# Shaping a nanobody against the toxin RelE

The target is RelE, an addiction module toxin from Candidatus Woesearchaeota.

Target sequence, possibly a single domain: MVYFTDIQPTEHYLKEHEKDVTWDKVVEIIFTTKDPRKKGNRFEIEKHGYYVLFEIKNKVLYVINAKKL

Starting nanobody, numbered sequentially rather than by an antibody scheme: QVQLQESGGGLVQAGGSLRLSCAASGYSVSSLIFGWYRQAPGKEREFVAAIIGRGTKGYADSVKGRFTISRDNAKNTVYLQMNSLKPEDTAVYYCAAKKGIFDSTIYWGQGTQVTVSS

In silico complex, binder last:
């Protein structure tokens, strides 16, 4: 049985960025995005005036940063 | 090939509730990433809710606190519980699935009409 990929906030996102871009908005942005930009071992999305930075480890997407642009 | 069939739409008075179902075939719902979209006449299709992975959920601001997305892996079905319905919730509701979180292909159901009268 293959385990499902999940999305998790990082502690840094929760402490520093959740007040600026809510988790619900982050999930929406990730779900609606087709082709995040790969940057080294991380990925970034710029969409509808928002920026999201994340990494994937062990089949889990970890959100590091989110900002309004 | 993923196939999705919505059901549960209908006419309801403002303040009422409906539960939409999305039955999936061709893939396990535990292996897919699901969302609900809606489209009102004359408007673009808009995001409503998503369920990702083992249960991470996200909601559009306009429905947060009123709508709940859920998944039943045993029935291979995703649900949208809609409470405290408003006339502005009137739309055709579509179930959507993705095989990978960033795949460009979205599998759509045929849609189910929800009409909320005042």
């Amino acid at each position: 049985m293959v385990y499902f990929t999940d999305i998790q906030p990082t502690e840094h996102y929760l402490k520093e960025h959740e007040k600026d871009v809510t988790w619900d908005k982050v999930v929406e942005i990730i779900f609606t995005t087709k082709d995040p930009r790969k940057k080294g071992n991380r990925f970034e999305i710029e969409k509808h005036g928002y920026y999201v930075l994340f990494e994937i480890k062990n089949k889990v997407l970890y959100v590091i940063n989110a900002k309004k642009l | 090939q993923v196939q999705l069939q919505e059901s549960g739409g209908g006419l309801v008075q403002a303040g009422g509730s409906l539960r939409l179902s999305c039955a999936a075939s061709g893939y396990s719902v535990s292996s897919l990433i699901f969302g609900w979209y809606r489209q009102a006449p004359g408007k673009e299709r808009e995001f409503v809710a998503a369920i990702i992975g083992r249960g991470t959920k996200g909601y559009a601001d306009s429905v947060k606190g009123r709508f709940t997305i859920s998944r039943d892996n045993a029935k291979n079905t995703v649900y949208l519980q809609m409470n405290s319905l408003k006339p502005e919730d009137t739309a055709v509701y579509y179930c959507a699935a993705k095989k990978g979180i960033f795949d460009s292909t979205i599998y759509w159901g045929q849609g189910t009409q929800v009409t909320v009268s005042s």

The site takes in the target's N-terminal segment from M1 to I7, a helix face running from W23 to T32, the loop from T33 to P36, and strand residues F43, F54 and I56. From here on, target residues are labelled as such, and all others belong to the nanobody.

Every structure and binding change here is computed, and none is confirmed by experiment. Each mutant is built from and compared with the current lead, initially the starting nanobody.

## 1. G35P/G53H

Q: If G35P/G53H were adopted, would it be worth keeping?

A: No, predicted binding declines sharply. In CDR2, G53 hydrogen-bonds to target T5, backbone to backbone, whereas H53 merely rests against it. In CDR1, P35 loses glycine's faint contact with target F31. Either substitution could be responsible.

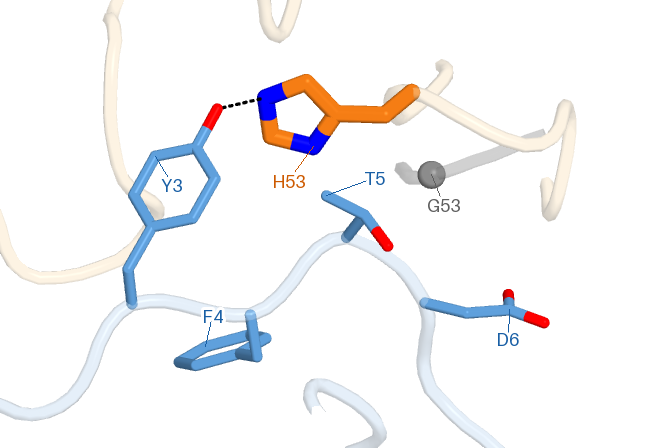
G53H beside target Y3, F4, T5 and D6, with the old side chain gray, the new one orange and the target blue. Only one of the repeated predictions is pictured each time, with dashes for its possible hydrogen bonds; the text goes by what most predictions agree on, which may be fewer bonds.

## 2. T56P

Q: What happens to affinity when T56P enters CDR2?

A: Predicted affinity falls. T56 hydrogen-bonds to target D6 and the target I7 backbone, and leans on target W23. Proline only packs against target I7, probably because it has neither a hydroxyl nor a backbone NH to offer.

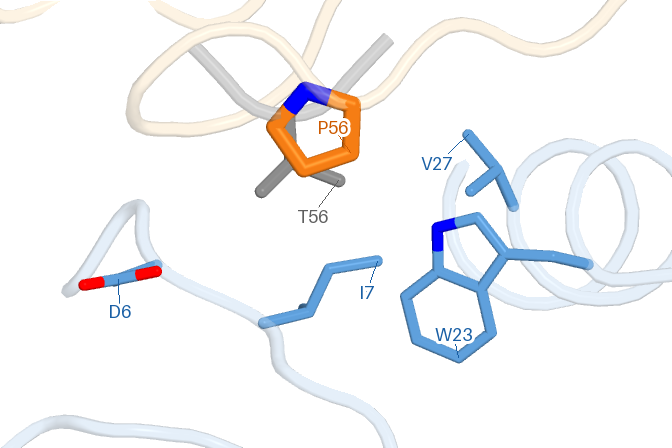
T56P with target D6, I7, W23 and V27.

## 3. S30K/D103S

Q: Does S30K/D103S leave binding intact?

A: Yes, modelled binding is essentially untouched, and the current lead stays. CDR1 position 30 loses a glancing contact with target F4, while CDR3 position 103 grazes target K34 before and after. These side chains seem to contribute little.

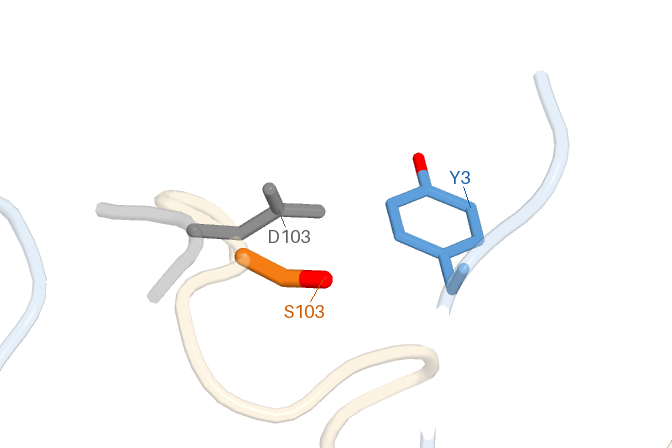
D103S near target Y3.

## 4. G58A

Q: Would G58A be worth adopting?

A: No, computed binding declines steeply. G58 in CDR2 skims target D24 and V27. Alanine presses against both, and T56 loses target W23. Even a methyl group may crowd this part of the helix.

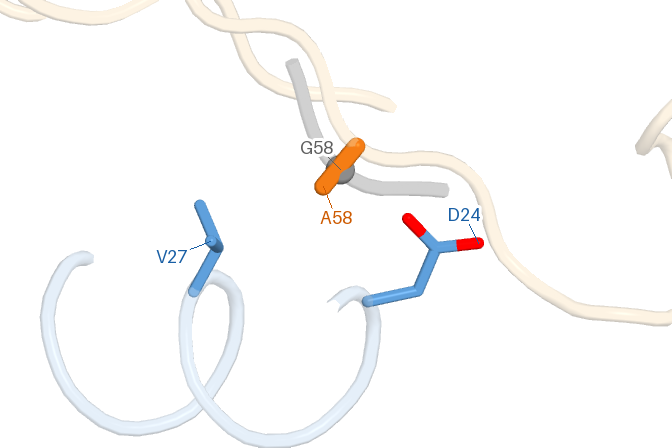
G58A with target D24 and V27.

## 5. F34A/A50G/Y59R

Q: How does affinity respond to F34A/A50G/Y59R?

A: It is predicted to fall. In CDR2, G50 gives up alanine's packing on target F31, and R59 trades a backbone hydrogen bond to target D24 for a salt bridge. CDR1 position 34 remains marginal to the interface. The individual effects cannot be separated.

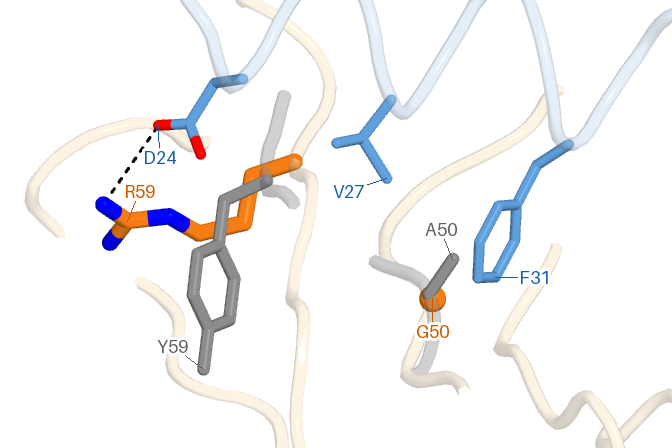
Y59R and A50G with target D24, V27 and F31.

## 6. L32I/I52V/Y59W

Q: Does binding survive L32I/I52V/Y59W intact?

A: No, predicted binding is badly impaired. The shorter V52 in CDR2 keeps target I7 but exchanges target F31 for target F4, and W59 loses the backbone bond to target D24. Both may loosen the hold on the helix. CDR1 position 32 has no lasting contact either way.

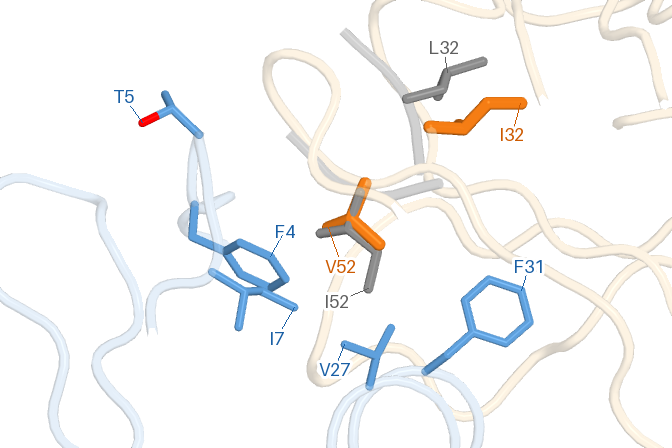
I52V and L32I with target F4, T5, I7, V27 and F31.

## 7. A50V

Q: Is A50V a substitution to keep?

A: No, expected binding drops greatly. Valine meets target F31 as alanine does, but I52 loses that ring. The branched side chain plausibly takes more room than is available.

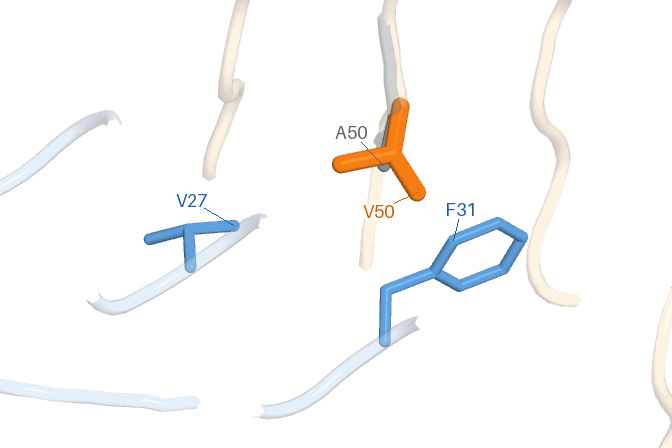
A50V with target V27 and F31.

## 8. G53K

Q: What does G53K do to affinity?

A: Computed affinity falls sharply. Lysine only brushes target Y3, F4 and T5, and the backbone bond to target T5 disappears, as it does with histidine. Glycine probably lets the backbones approach closely enough to pair.

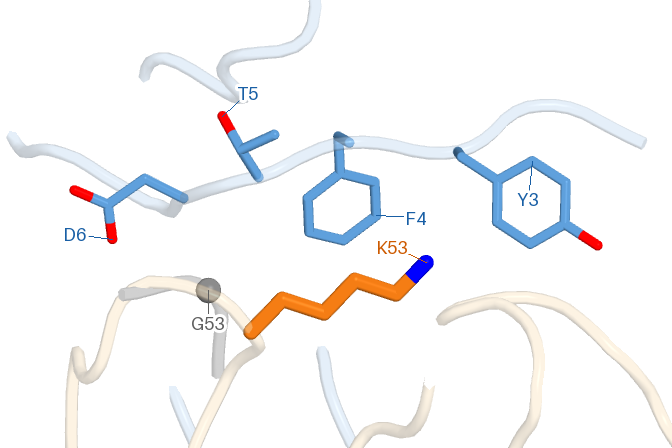
G53K with target Y3, F4, T5 and D6.

## 9. I33M/G55S/D103W

Q: Does I33M/G55S/D103W leave binding intact?

A: Yes, and predicted binding improves, making this mutant the current lead. In CDR1, M33 keeps isoleucine's contact with target F31 and adds target I30. W103 lies against target M1, whereas aspartate only grazed target K34, and S55 in CDR2 just reaches target D6. Added nonpolar contact may explain the gain, though no substitution is isolated.

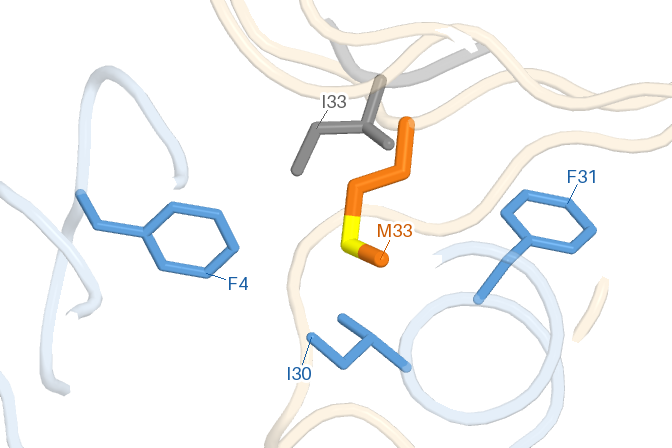
I33M with target F4, I30 and F31.

## 10. S55D/G58L/I101L

Q: If S55D/G58L/I101L were adopted, would it help?

A: No, predicted binding declines severely. The mutant cannot be placed reliably, so its contacts are unknown. In the current lead, CDR3's I101 nestles among target F4, I30, T33, P36 and F54. Leucine might disturb that fit, but G58A makes crowding at position 58 another suspect.

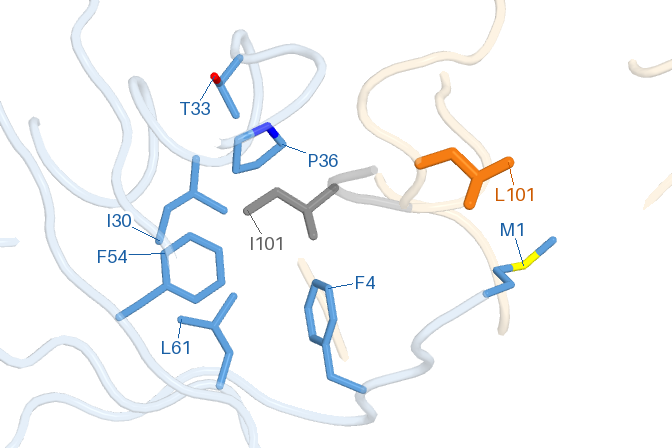
I101L, laid onto the current lead's pose, with target F4, I30, T33, P36 and F54.

## 11. G58Y/S104E

Q: What happens to affinity with G58Y/S104E?

A: Modelled affinity falls steeply. Unlike glycine, Y58 packs against target W23 and V27 and hydrogen-bonds to the target I7 backbone. Yet the nanobody shifts, I52 loses target F4 and F31, and E104 in CDR3 loosens serine's contact with target K34. Bulk at position 58 again appears disruptive.

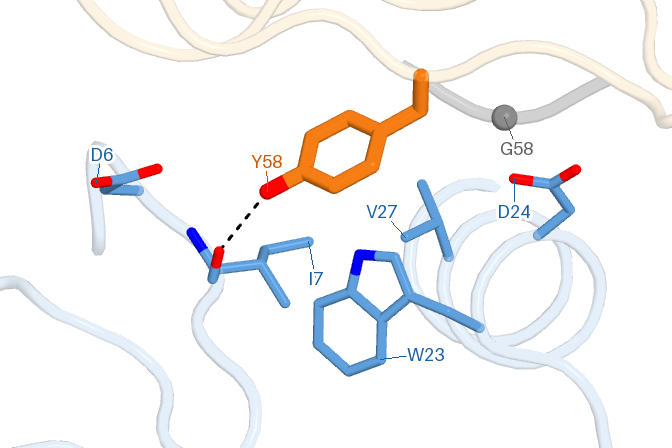
G58Y with target I7, W23, D24 and V27.

## 12. Y59V/A96E/F102Y

Q: Is binding preserved with Y59V/A96E/F102Y?

A: Yes, it is predicted to be about the same, and the current lead stays. V59 retains the backbone bond to target D24, and E96 in CDR3 still meets target F31. Y102 loses target F43 and I56 but hydrogen-bonds to the backbones of target V2 and I30. Gains and losses may cancel.

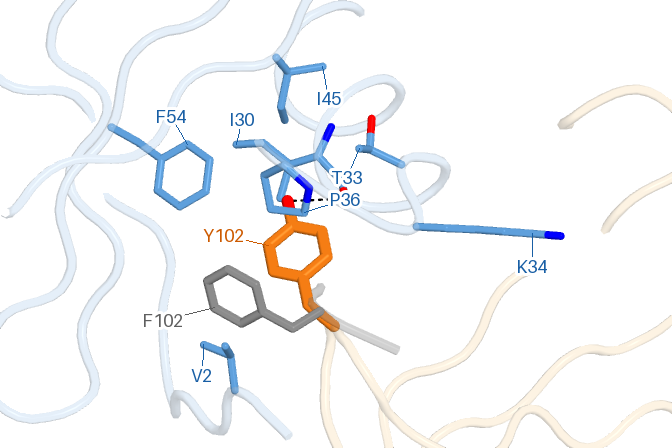
F102Y with target V2, I30, T33, P36 and F54.

## 13. F102Y

Q: Would F102Y alone be worth keeping?

A: Not especially; computed binding barely changes, so it is set aside. F102 contacts target V2, P36, F43, F54 and I56, while tyrosine retains only target P36. The contacts do not explain why this costs so little.

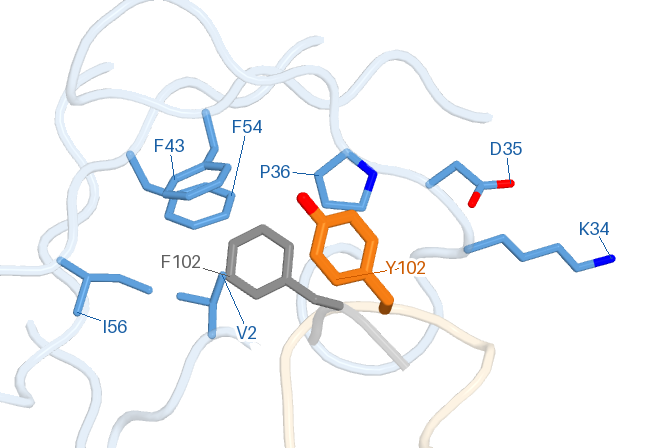
F102Y with target V2, P36, F43, F54 and I56.

## 14. I52F/K99R

Q: Where does affinity go when I52F/K99R is introduced?

A: Predicted affinity rises, and this mutant becomes the current lead. F52 touches target F4, I7, V27, I30 and F31, just as isoleucine does, but its ring may fill the space better. The backbone bond to target T5 passes from R54 to G53. CDR3 position 99 has no stable contact before or after, which points to F52 without proving it.

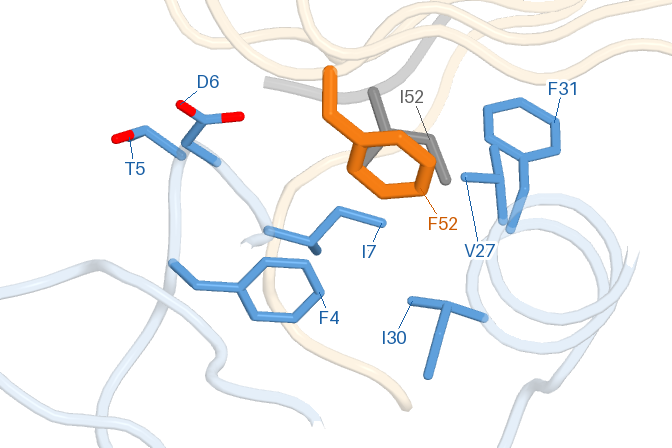
I52F with target F4, I7, V27, I30 and F31.

## 15. K57W/S104L

Q: Does K57W/S104L leave binding unharmed?

A: No, modelled binding suffers greatly. CDR2 position 57 still only skims target W23, D24 and V27, and position 104 has no settled contact in either design. G53 and M33 both lose target T5, suggesting an indirect effect that the substituted residues' own contacts do not explain.

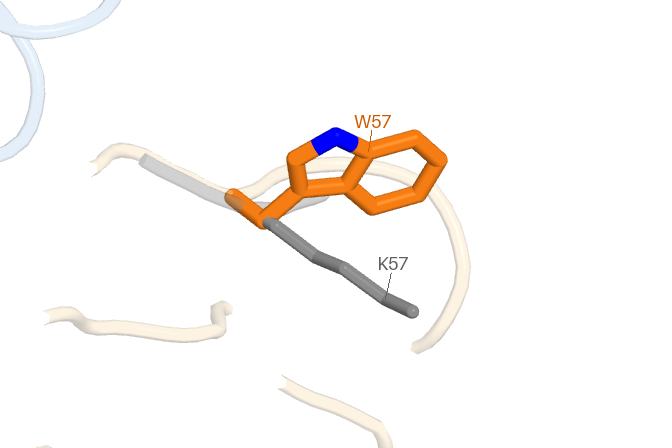
K57W, with no target residue near enough to draw.

## 16. G35L/G100Q/S104G

Q: Would G35L/G100Q/S104G be worth carrying forward?

A: No, predicted binding declines sharply. G100 in CDR3 pairs with the target F4 backbone, while glutamine loses that bond and only grazes target M1 and V2. L35 gains no firm contact, Y37 loses target F31, and position 104 stays disengaged. Replacing either glycine could be the cause.

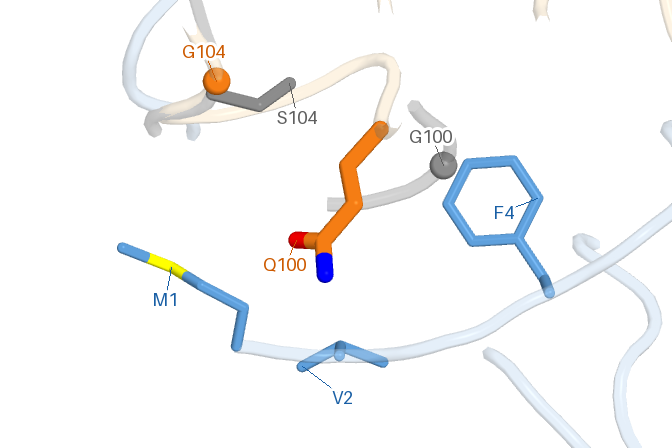
G100Q and S104G with target M1, V2 and F4.

## 17. T56P

Q: What happens to affinity when T56P is made in the current lead?

A: Computed affinity falls, this time steeply. Proline touches target P9 and W23 and forms a backbone hydrogen bond to the latter, but threonine's bonds to target D6 and I7 vanish. Both proline mutants share that loss, making it a likely cause.

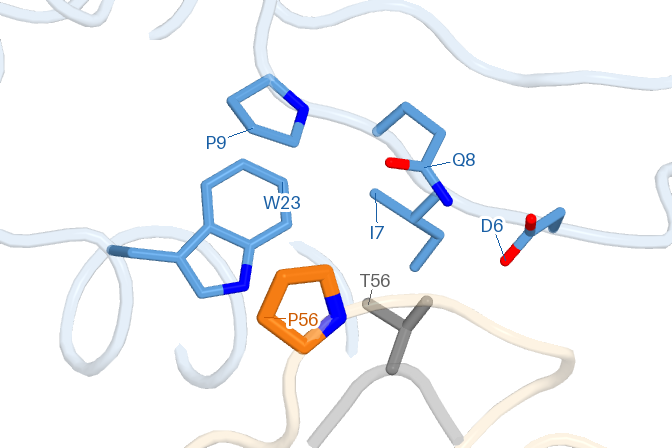
T56P with target D6, I7, P9 and W23.

## 18. T56Y/A96L/S104E

Q: Does binding hold up under T56Y/A96L/S104E?

A: No, it is predicted to be heavily impaired. Y56 hydrogen-bonds to target D24 instead of target D6 and I7. L96 loses alanine's contact with target F31, and E104 scarcely reaches target K34. The result fits a need for threonine at position 56, though L96 may share the blame.

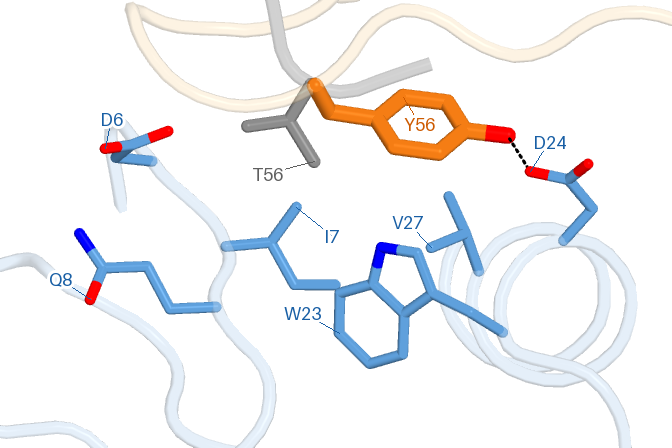
T56Y with target D6, I7, W23, D24 and V27.

## 19. F102L

Q: If F102L were adopted, would it be worth keeping?

A: Yes, predicted binding improves, and it becomes the current lead. Leucine keeps target P36 and F54, exchanges target F4 and L61 for target V2, F43 and I56, and pairs with the target V2 backbone. The smaller, branched side chain seems to settle into this hydrophobic patch better than either aromatic ring.

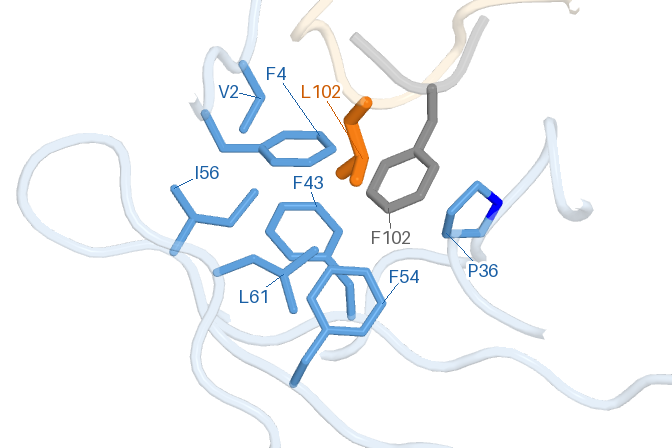
F102L with target V2, P36, F43, F54 and I56.

## What this target wants

The best design carries I33M/I52F/G55S/K99R/F102L/D103W. It is predicted to bind far better than the start, with a confidently modelled interface.

Final sequence: QVQLQESGGGLVQAGGSLRLSCAASGYSVSSLMFGWYRQAPGKEREFVAAIFGRSTKGYADSVKGRFTISRDNAKNTVYLQMNSLKPEDTAVYYCAAKRGILWSTIYWGQGTQVTVSS

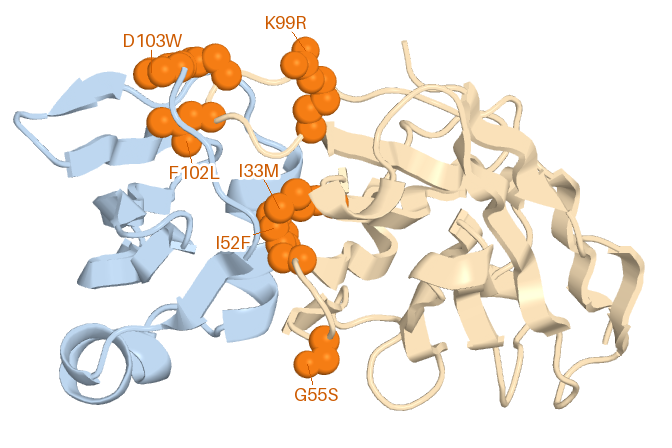
The final complex, with the target pale blue, the nanobody pale orange and the substituted side chains as orange spheres.

The predictions favor nonpolar packing around target F31, supplied by M33, Y37, A50, F52, A96 and I106. Size matters by position: 52 accommodates an aromatic ring, while 50 does best as alanine. In CDR3, leucine is favored at 102, against target P36, F43, F54 and I56, with W103 alongside covering target V2, D35 and F43.

Polar contacts frame this core. G53 and G100 pair with the backbones of target T5 and F4, and the small hydroxyl-bearing T56 bonds to target D6. K98 reaches the backbone of target I30, F31 and T33, while K64 and the Y59 backbone hold target D24.

The predictions argue most clearly against side chains at 53 and 58, valine at 50 and proline at 56. Replacing G35 or G100, or adding bulk at 57 and 104, also looks risky, though that evidence comes only from combined substitutions. They favor filling the hydrophobic patches while keeping the nanobody small wherever its backbone runs close to the target.